The target was a bacterial IS200/IS605 family transposase, possibly a single domain of it: MKPGVFTQLYVQLVFAVQNRENLLRNDLRPRIFEYISGIITSLKQKPIIVNGVSDHVHIFYGMNPTISVSDTVYEIKRGSSLFINNNRLIPGKFLWQEGYGGFTYSKSQIERVFNYIKNQEIHHTRKSFREEYMDILEKTLTDYDPRFLFEFYDPIP

The starting design was a minibinder of 65 residues: QSFFKNSKKGQIYRALARQLINVFSGEPEEEVLRELEDIARNGKSPEVREVAREAARIVREKMRQ

The site centered on a helical stretch of the target, where nonpolar F129, Y133, M134, L137 and L141 lay among charged R130, D135 and E138. Target L149, F150 and Y153 formed an adjoining patch. The binder's first helix ran across both surfaces, presenting I12, Y13, L16, L20, V23 and F24. Its second helix supplied I39, its third supplied E47, V48 and V51, and its loop residues E27 and K44 formed salt bridges with target R130 and D135, respectively.

Every verdict on binding came from a prediction, as did every structure; nothing was measured. Each mutant was made from the best design so far, the incumbent, and compared with it.

S45R, in the loop before the binder's third helix, was disfavored by the calculation. The serine had only grazed target E138 and T142, and with arginine the binder could not be placed reliably. A positive charge near a glutamate can look attractive, but this loop may have had too little room for so long a side chain.

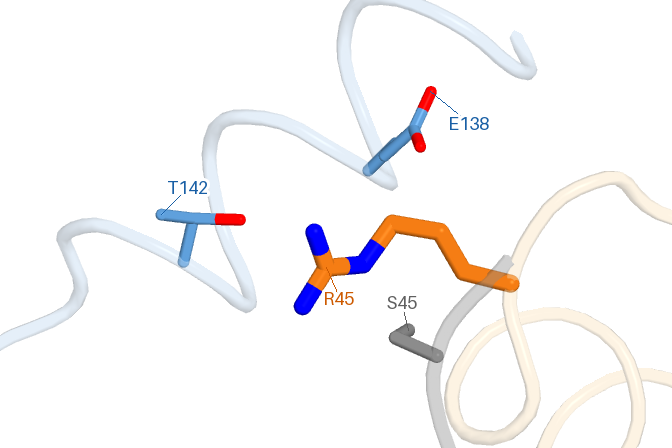
Binder edit S45R is shown near target E138 and T142, with the old side chain in gray, the new one in orange and target residues in blue. Dashes in these pictures mark polar contacts in a single prediction; the text follows the consensus of the predictions, so the two can differ.

N22R+V51T, which altered the first and third helices together, was expected to be a weaker binder. Binder N22 had brushed target G99, while binder V51 had rested on target L141. The mutant had no dependable modelled arrangement. Either a bulky charge beside the target loop or a hydroxyl against the leucine could have been responsible, and the pair could not be separated.

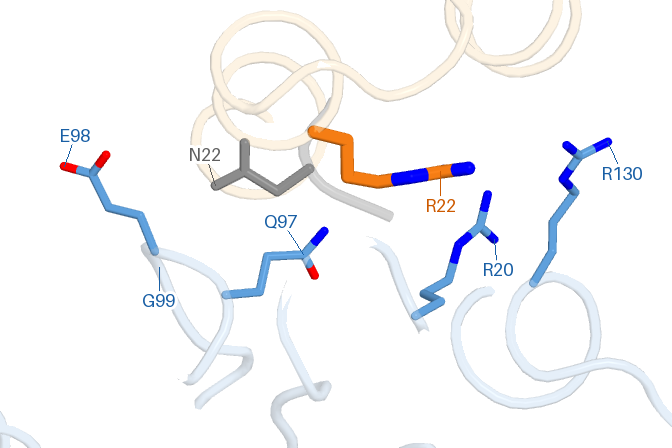
Binder edit N22R, laid onto the earlier design's pose, appears with target R20, Q97, E98, G99 and R130.

The calculation disfavored L20D, in the first helix. The leucine had lain against target Y133 and M134, whereas the aspartate mutant found no convincing position. Burying a carboxylate strips it of water, and this largely nonpolar surface probably offered little in return.

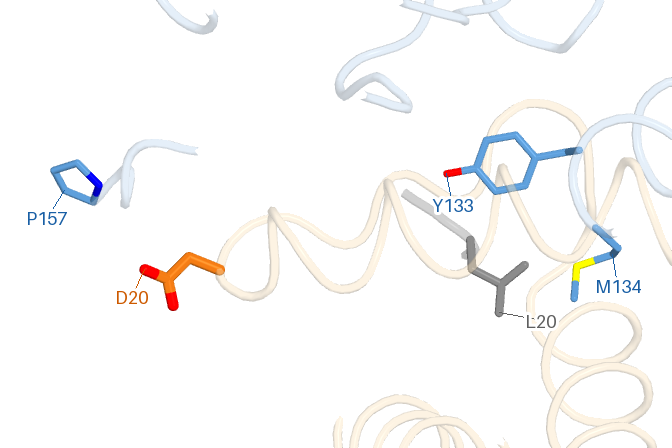
Binder edit L20D is overlaid on the earlier design's pose beside target Y133, M134 and P157.

I39V shortened a second-helix side chain by one carbon and was expected to give a weaker binder. The isoleucine had touched target M134; with valine, the placement of the binder became uncertain. Since both residues are nonpolar and branched near the backbone, the likeliest difference was reach.

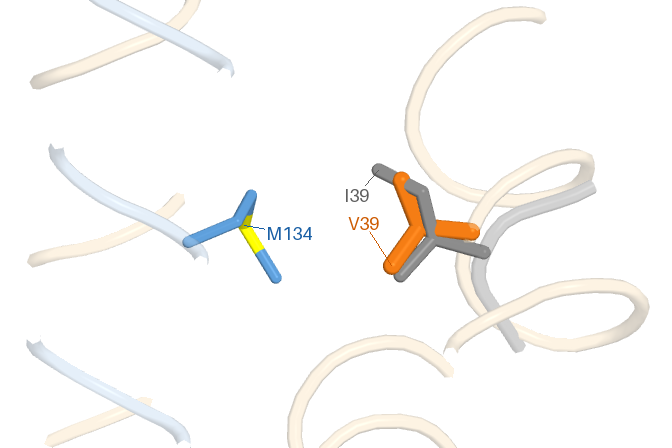
Binder edit I39V is shown with target M134.

I39Y put an aromatic ring at the same position and was favored by the calculation. Tyrosine kept the contact with target M134, and binder F24 now met that methionine too. Taken with the valine result, this suggested that a larger side chain helped enclose M134, whose sulfur-containing side chain is a good partner for aromatic rings. The I39Y mutant became the incumbent.

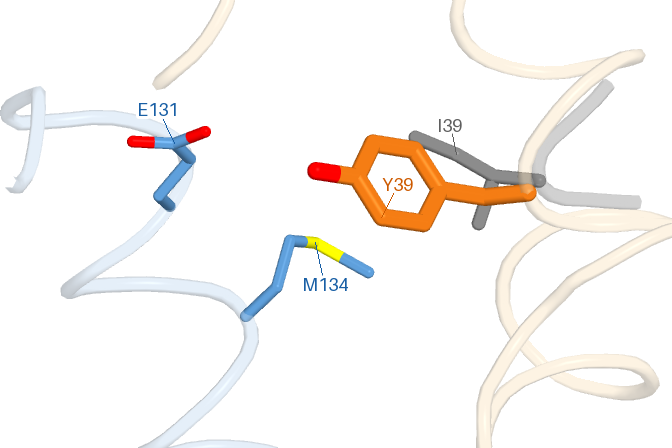
Binder edit I39Y appears beside target E131 and M134.

With F24L, at the end of the first helix, the design was expected to be a weaker binder. The phenylalanine had leaned on target R130 and M134 and made a backbone hydrogen bond to R130. Leucine still touched the arginine but lost both the hydrogen bond and the methionine contact. Nonpolar character alone apparently could not replace the broad ring.

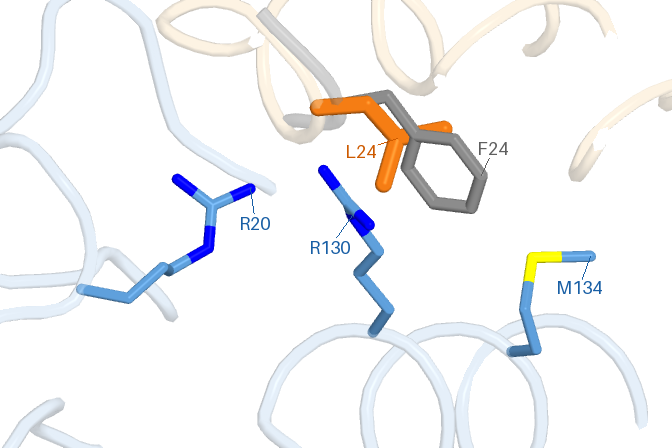
Binder edit F24L is drawn with target R20, R130 and M134.

E35K reversed a charge on the second helix and was strongly disfavored. The glutamate had formed a salt bridge with target R130, and no trustworthy complex emerged for the lysine. The edit presumably replaced an attraction with repulsion between two positive side chains.

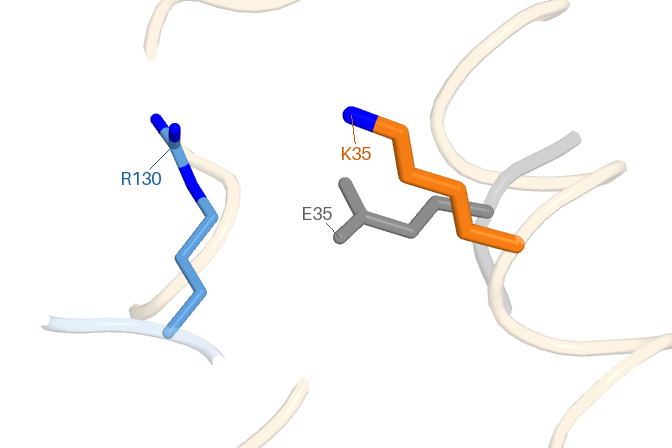
Binder edit E35K is shown next to target R130.

Q19W, in the first helix, was expected to be a much weaker binder. The glutamine had fitted against target G101 and hydrogen-bonded to the backbone of target G102. Glycines leave a strand's backbone accessible to a slender polar side chain. The tryptophan mutant could not be positioned with confidence, plausibly because its rigid rings could not reproduce that fit.

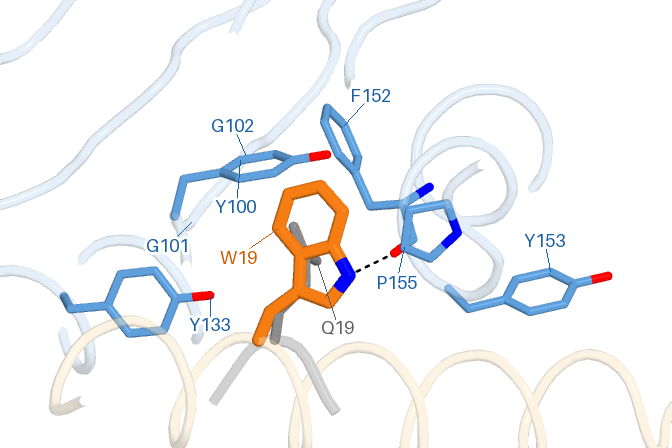
Binder edit Q19W appears among target residues including Y100, G101, G102 and Y133.

Q19S placed a small polar residue there instead, and the calculation strongly disfavored it. Again the binding geometry was unresolved. Serine can form hydrogen bonds, but it was probably too short to reach target G102. With both a larger and a smaller replacement faring badly, the position seemed to need glutamine's combination of length and a terminal amide.

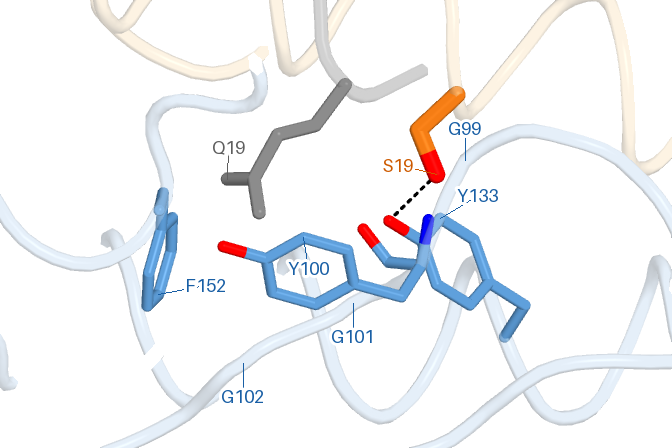
Binder edit Q19S is shown with target G99, Y100, G101, G102, Y133 and F152.

The double mutant Y13I+E27M was expected to bind far more weakly. On the binder's first helix, Y13 had covered target L141, and in the following loop E27 had formed salt bridges with target R20 and R130. No reliable pose showed what the replacements did. Methionine could not have kept the charge pairing, but the loss of the tyrosine ring may also have mattered.

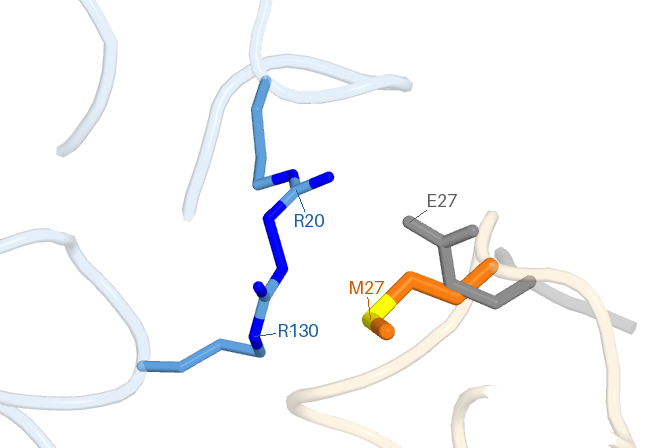
Binder edit E27M is drawn with target R20 and R130.

I12V trimmed one carbon from a first-helix side chain and was expected to make a stronger binder. In the incumbent, the isoleucine had contacted only target L149. Valine nestled among target P146, L149, F150 and Y153, and binder L16 also gained a contact with Y153. The smaller residue may have let the helix settle more closely into this patch. The same substitution had been disfavored at binder position 39, a reminder of how much an edit depends on its surroundings. I12V was carried forward alongside I39Y.

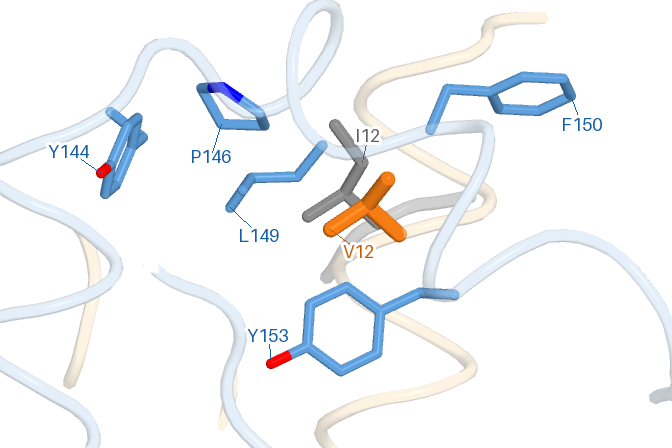
Binder edit I12V appears with target Y144, P146, L149, F150 and Y153.

L20E was heavily disfavored by the calculation. In place of leucine's contacts with target Y133 and M134, there was no well-defined complex. Glutamate reaches further than the aspartate tried earlier, so the shared difficulty was more likely negative charge on a nonpolar surface than side-chain length.

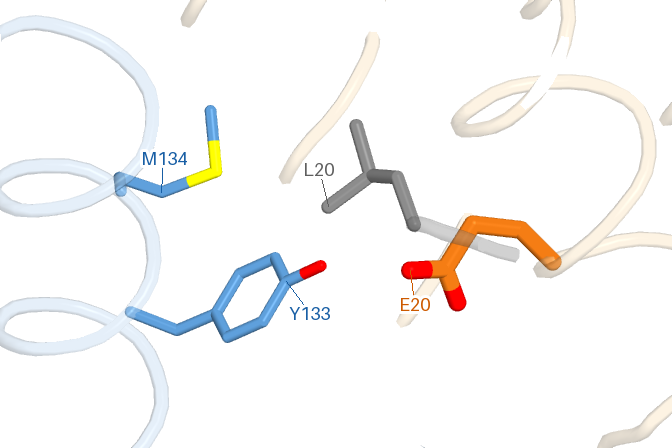
Binder edit L20E, superimposed on the earlier design's pose, is shown with target Y133 and M134.

A much weaker binder was expected from V23M+E47Y. Binder V23, in the first helix, had sat among target Y100, F129 and Y133, with its backbone hydrogen-bonded to target Q97. Binder E47, in the third helix, had lain against target L141. The mutant's placement was uncertain. A longer methionine might have crowded the aromatic cluster, although neither edit was tested alone.

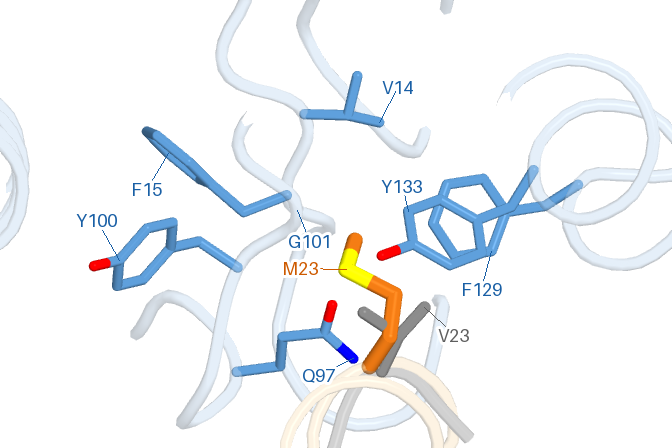
Binder edit V23M is drawn among target residues including Q97, Y100, F129 and Y133.

The calculation strongly disfavored L16R, midway along the first helix. Leucine had contacted target L137, L141 and Y153. Arginine kept L137 and L141, exchanged Y153 for target F103, and hydrogen-bonded to the backbone of target G102. Elsewhere, binder V12 and V51 picked up target Y144 and L141, respectively, while binder K8 and V12 both lost target F150. The new interactions apparently did not repay the cost of putting a charge among leucines and disturbing the neighboring aromatic patch.

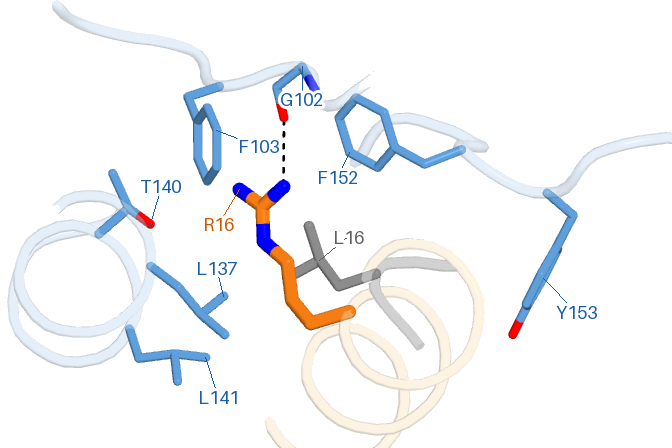
Binder edit L16R appears with target residues including G102, F103, L137, L141 and Y153.

F24M was expected to be a far weaker binder. Like leucine before it, methionine stayed against target R130 but gave up the backbone hydrogen bond and the contact with target M134. Binder S25 gained a hydrogen bond to target Q97, while binder V23 parted from target Y100. Both replacements at position 24 thus pointed to a preference for a flat, rigid ring.

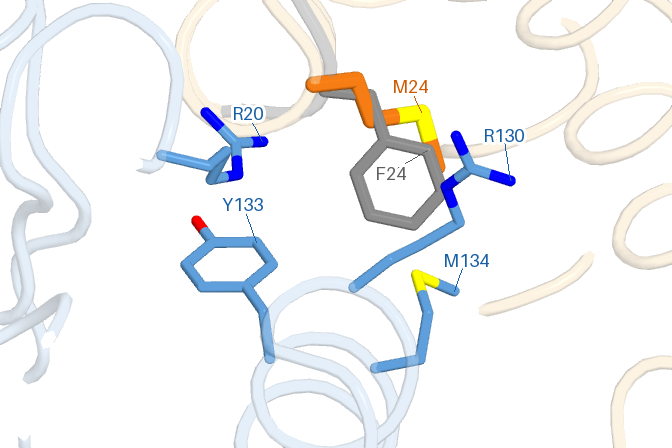
Binder edit F24M is shown beside target R20, R130, Y133 and M134.

N22S+E35F, spanning the first and second helices, was favored by the calculation. Binder residue 22 remained at the fringe, with serine skimming target E98, G99 and Y100. At binder position 35, phenylalanine gave up the salt bridge to target R130 but lay against both that arginine and target M134. Nearby, binder F24 traded M134 for target F129 and Y133, and binder S25 hydrogen-bonded to the backbone of target E98. The backbone hydrogen bonds of binder V23 and F24 disappeared.

Neither edit could be credited alone. Still, the salt bridge at position 35 was dispensable in this setting, which suggested that lysine had suffered from its positive charge or from offering nothing in exchange. An aromatic face, by contrast, can sit favorably against arginine. Both edits joined the incumbent.

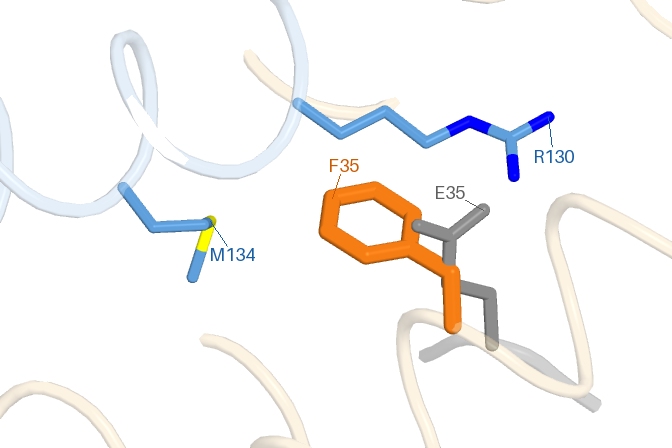
Binder edit E35F is drawn with target R130 and M134.

E31L+F35H, with both edits on the second helix, was expected to weaken binding. Binder E31 had formed a salt bridge with target R130, whereas leucine made no lasting contact. Histidine touched and hydrogen-bonded to R130 but no longer reached target M134. Binder F24 lost target F129 and Y133, and binder S25 lost its bond to target E98. Gains at binder A15, V23 and Y39 evidently did not compensate. The cost could have come from the missing charge, the smaller and more polar ring, or both.

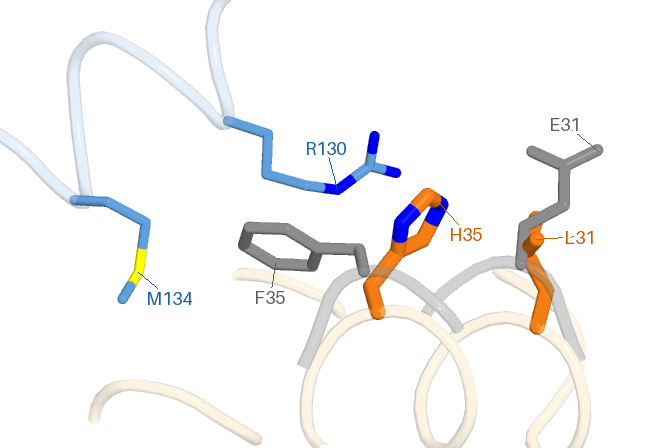
Binder edits E31L+F35H are shown with target R130 and M134.

L16I, a swap between isomers, was disfavored. Isoleucine held on to target L137 and Y153 but not L141. Binder Y13 also lost L141 and binder V12 lost target L149, although binder F35 gained target E131. Moving the branch closer to the backbone seemed to unsettle the fit of the adjacent helical turn.

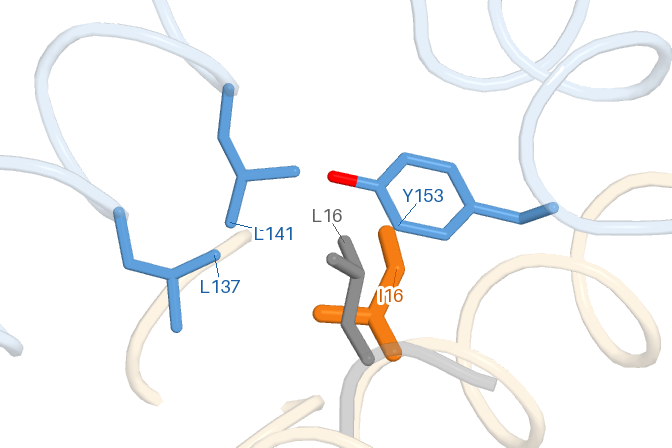
Binder edit L16I appears beside target L137, L141 and Y153.

Q11Y, in the first helix, left the predicted binding essentially unchanged. Glutamine and tyrosine each rested against target F150, and the ring found no additional partner. The incumbent was retained.

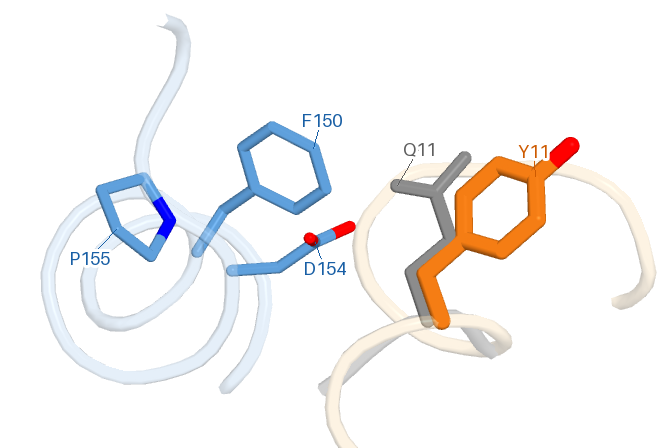
Binder edit Q11Y is drawn with target F150, D154 and P155.

The best design overall carried I12V+N22S+E35F+I39Y. It had a confidently modelled interface and was expected to be a much stronger binder than the starting design.

Its sequence was: QSFFKNSKKGQVYRALARQLISVFSGEPEEEVLRFLEDYARNGKSPEVREVAREAARIVREKMRQ

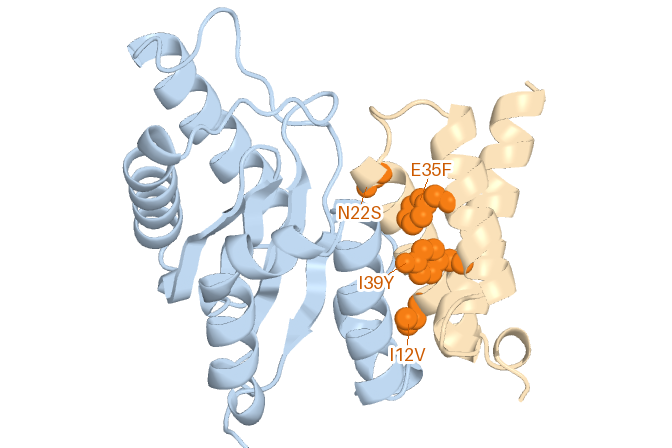
The whole final complex is shown with the target in pale blue, the binder in pale orange and the side chains that differ from the start as orange spheres.

For this target, the predictions favored a closely fitted nonpolar face on the binder's first helix. That meant a compact valine at position 12 against target P146, L149 and F150, leucine at 16 against target L137, L141 and Y153, and leucine at 20 against target Y133 and M134. Phenylalanine was preferred at binder position 24, beside target F129, R130 and Y133. Next to this face, binder Q19 supplied an amide that reached the backbone of target G102. Binder Y13, E47 and V51 covered target L141, and binder V23 sat in the target's aromatic cluster, though these four were edited only in pairs.

On the binder's second helix, the calculation favored aromatic rings around target M134: tyrosine at 39 and, in company with a small serine at 22, phenylalanine at 35. The favored designs also kept acidic binder E27 and E31 near target R130, and a small S45 beside target E138. The predictions argued against charges at binder positions 16 and 20, positive residues at 35 and 45, a shorter side chain at 39, and either a bulky ring or a short side chain at 19. They also disfavored seemingly mild nonpolar swaps at 16 and 24, where shape appeared to matter along with hydrophobicity.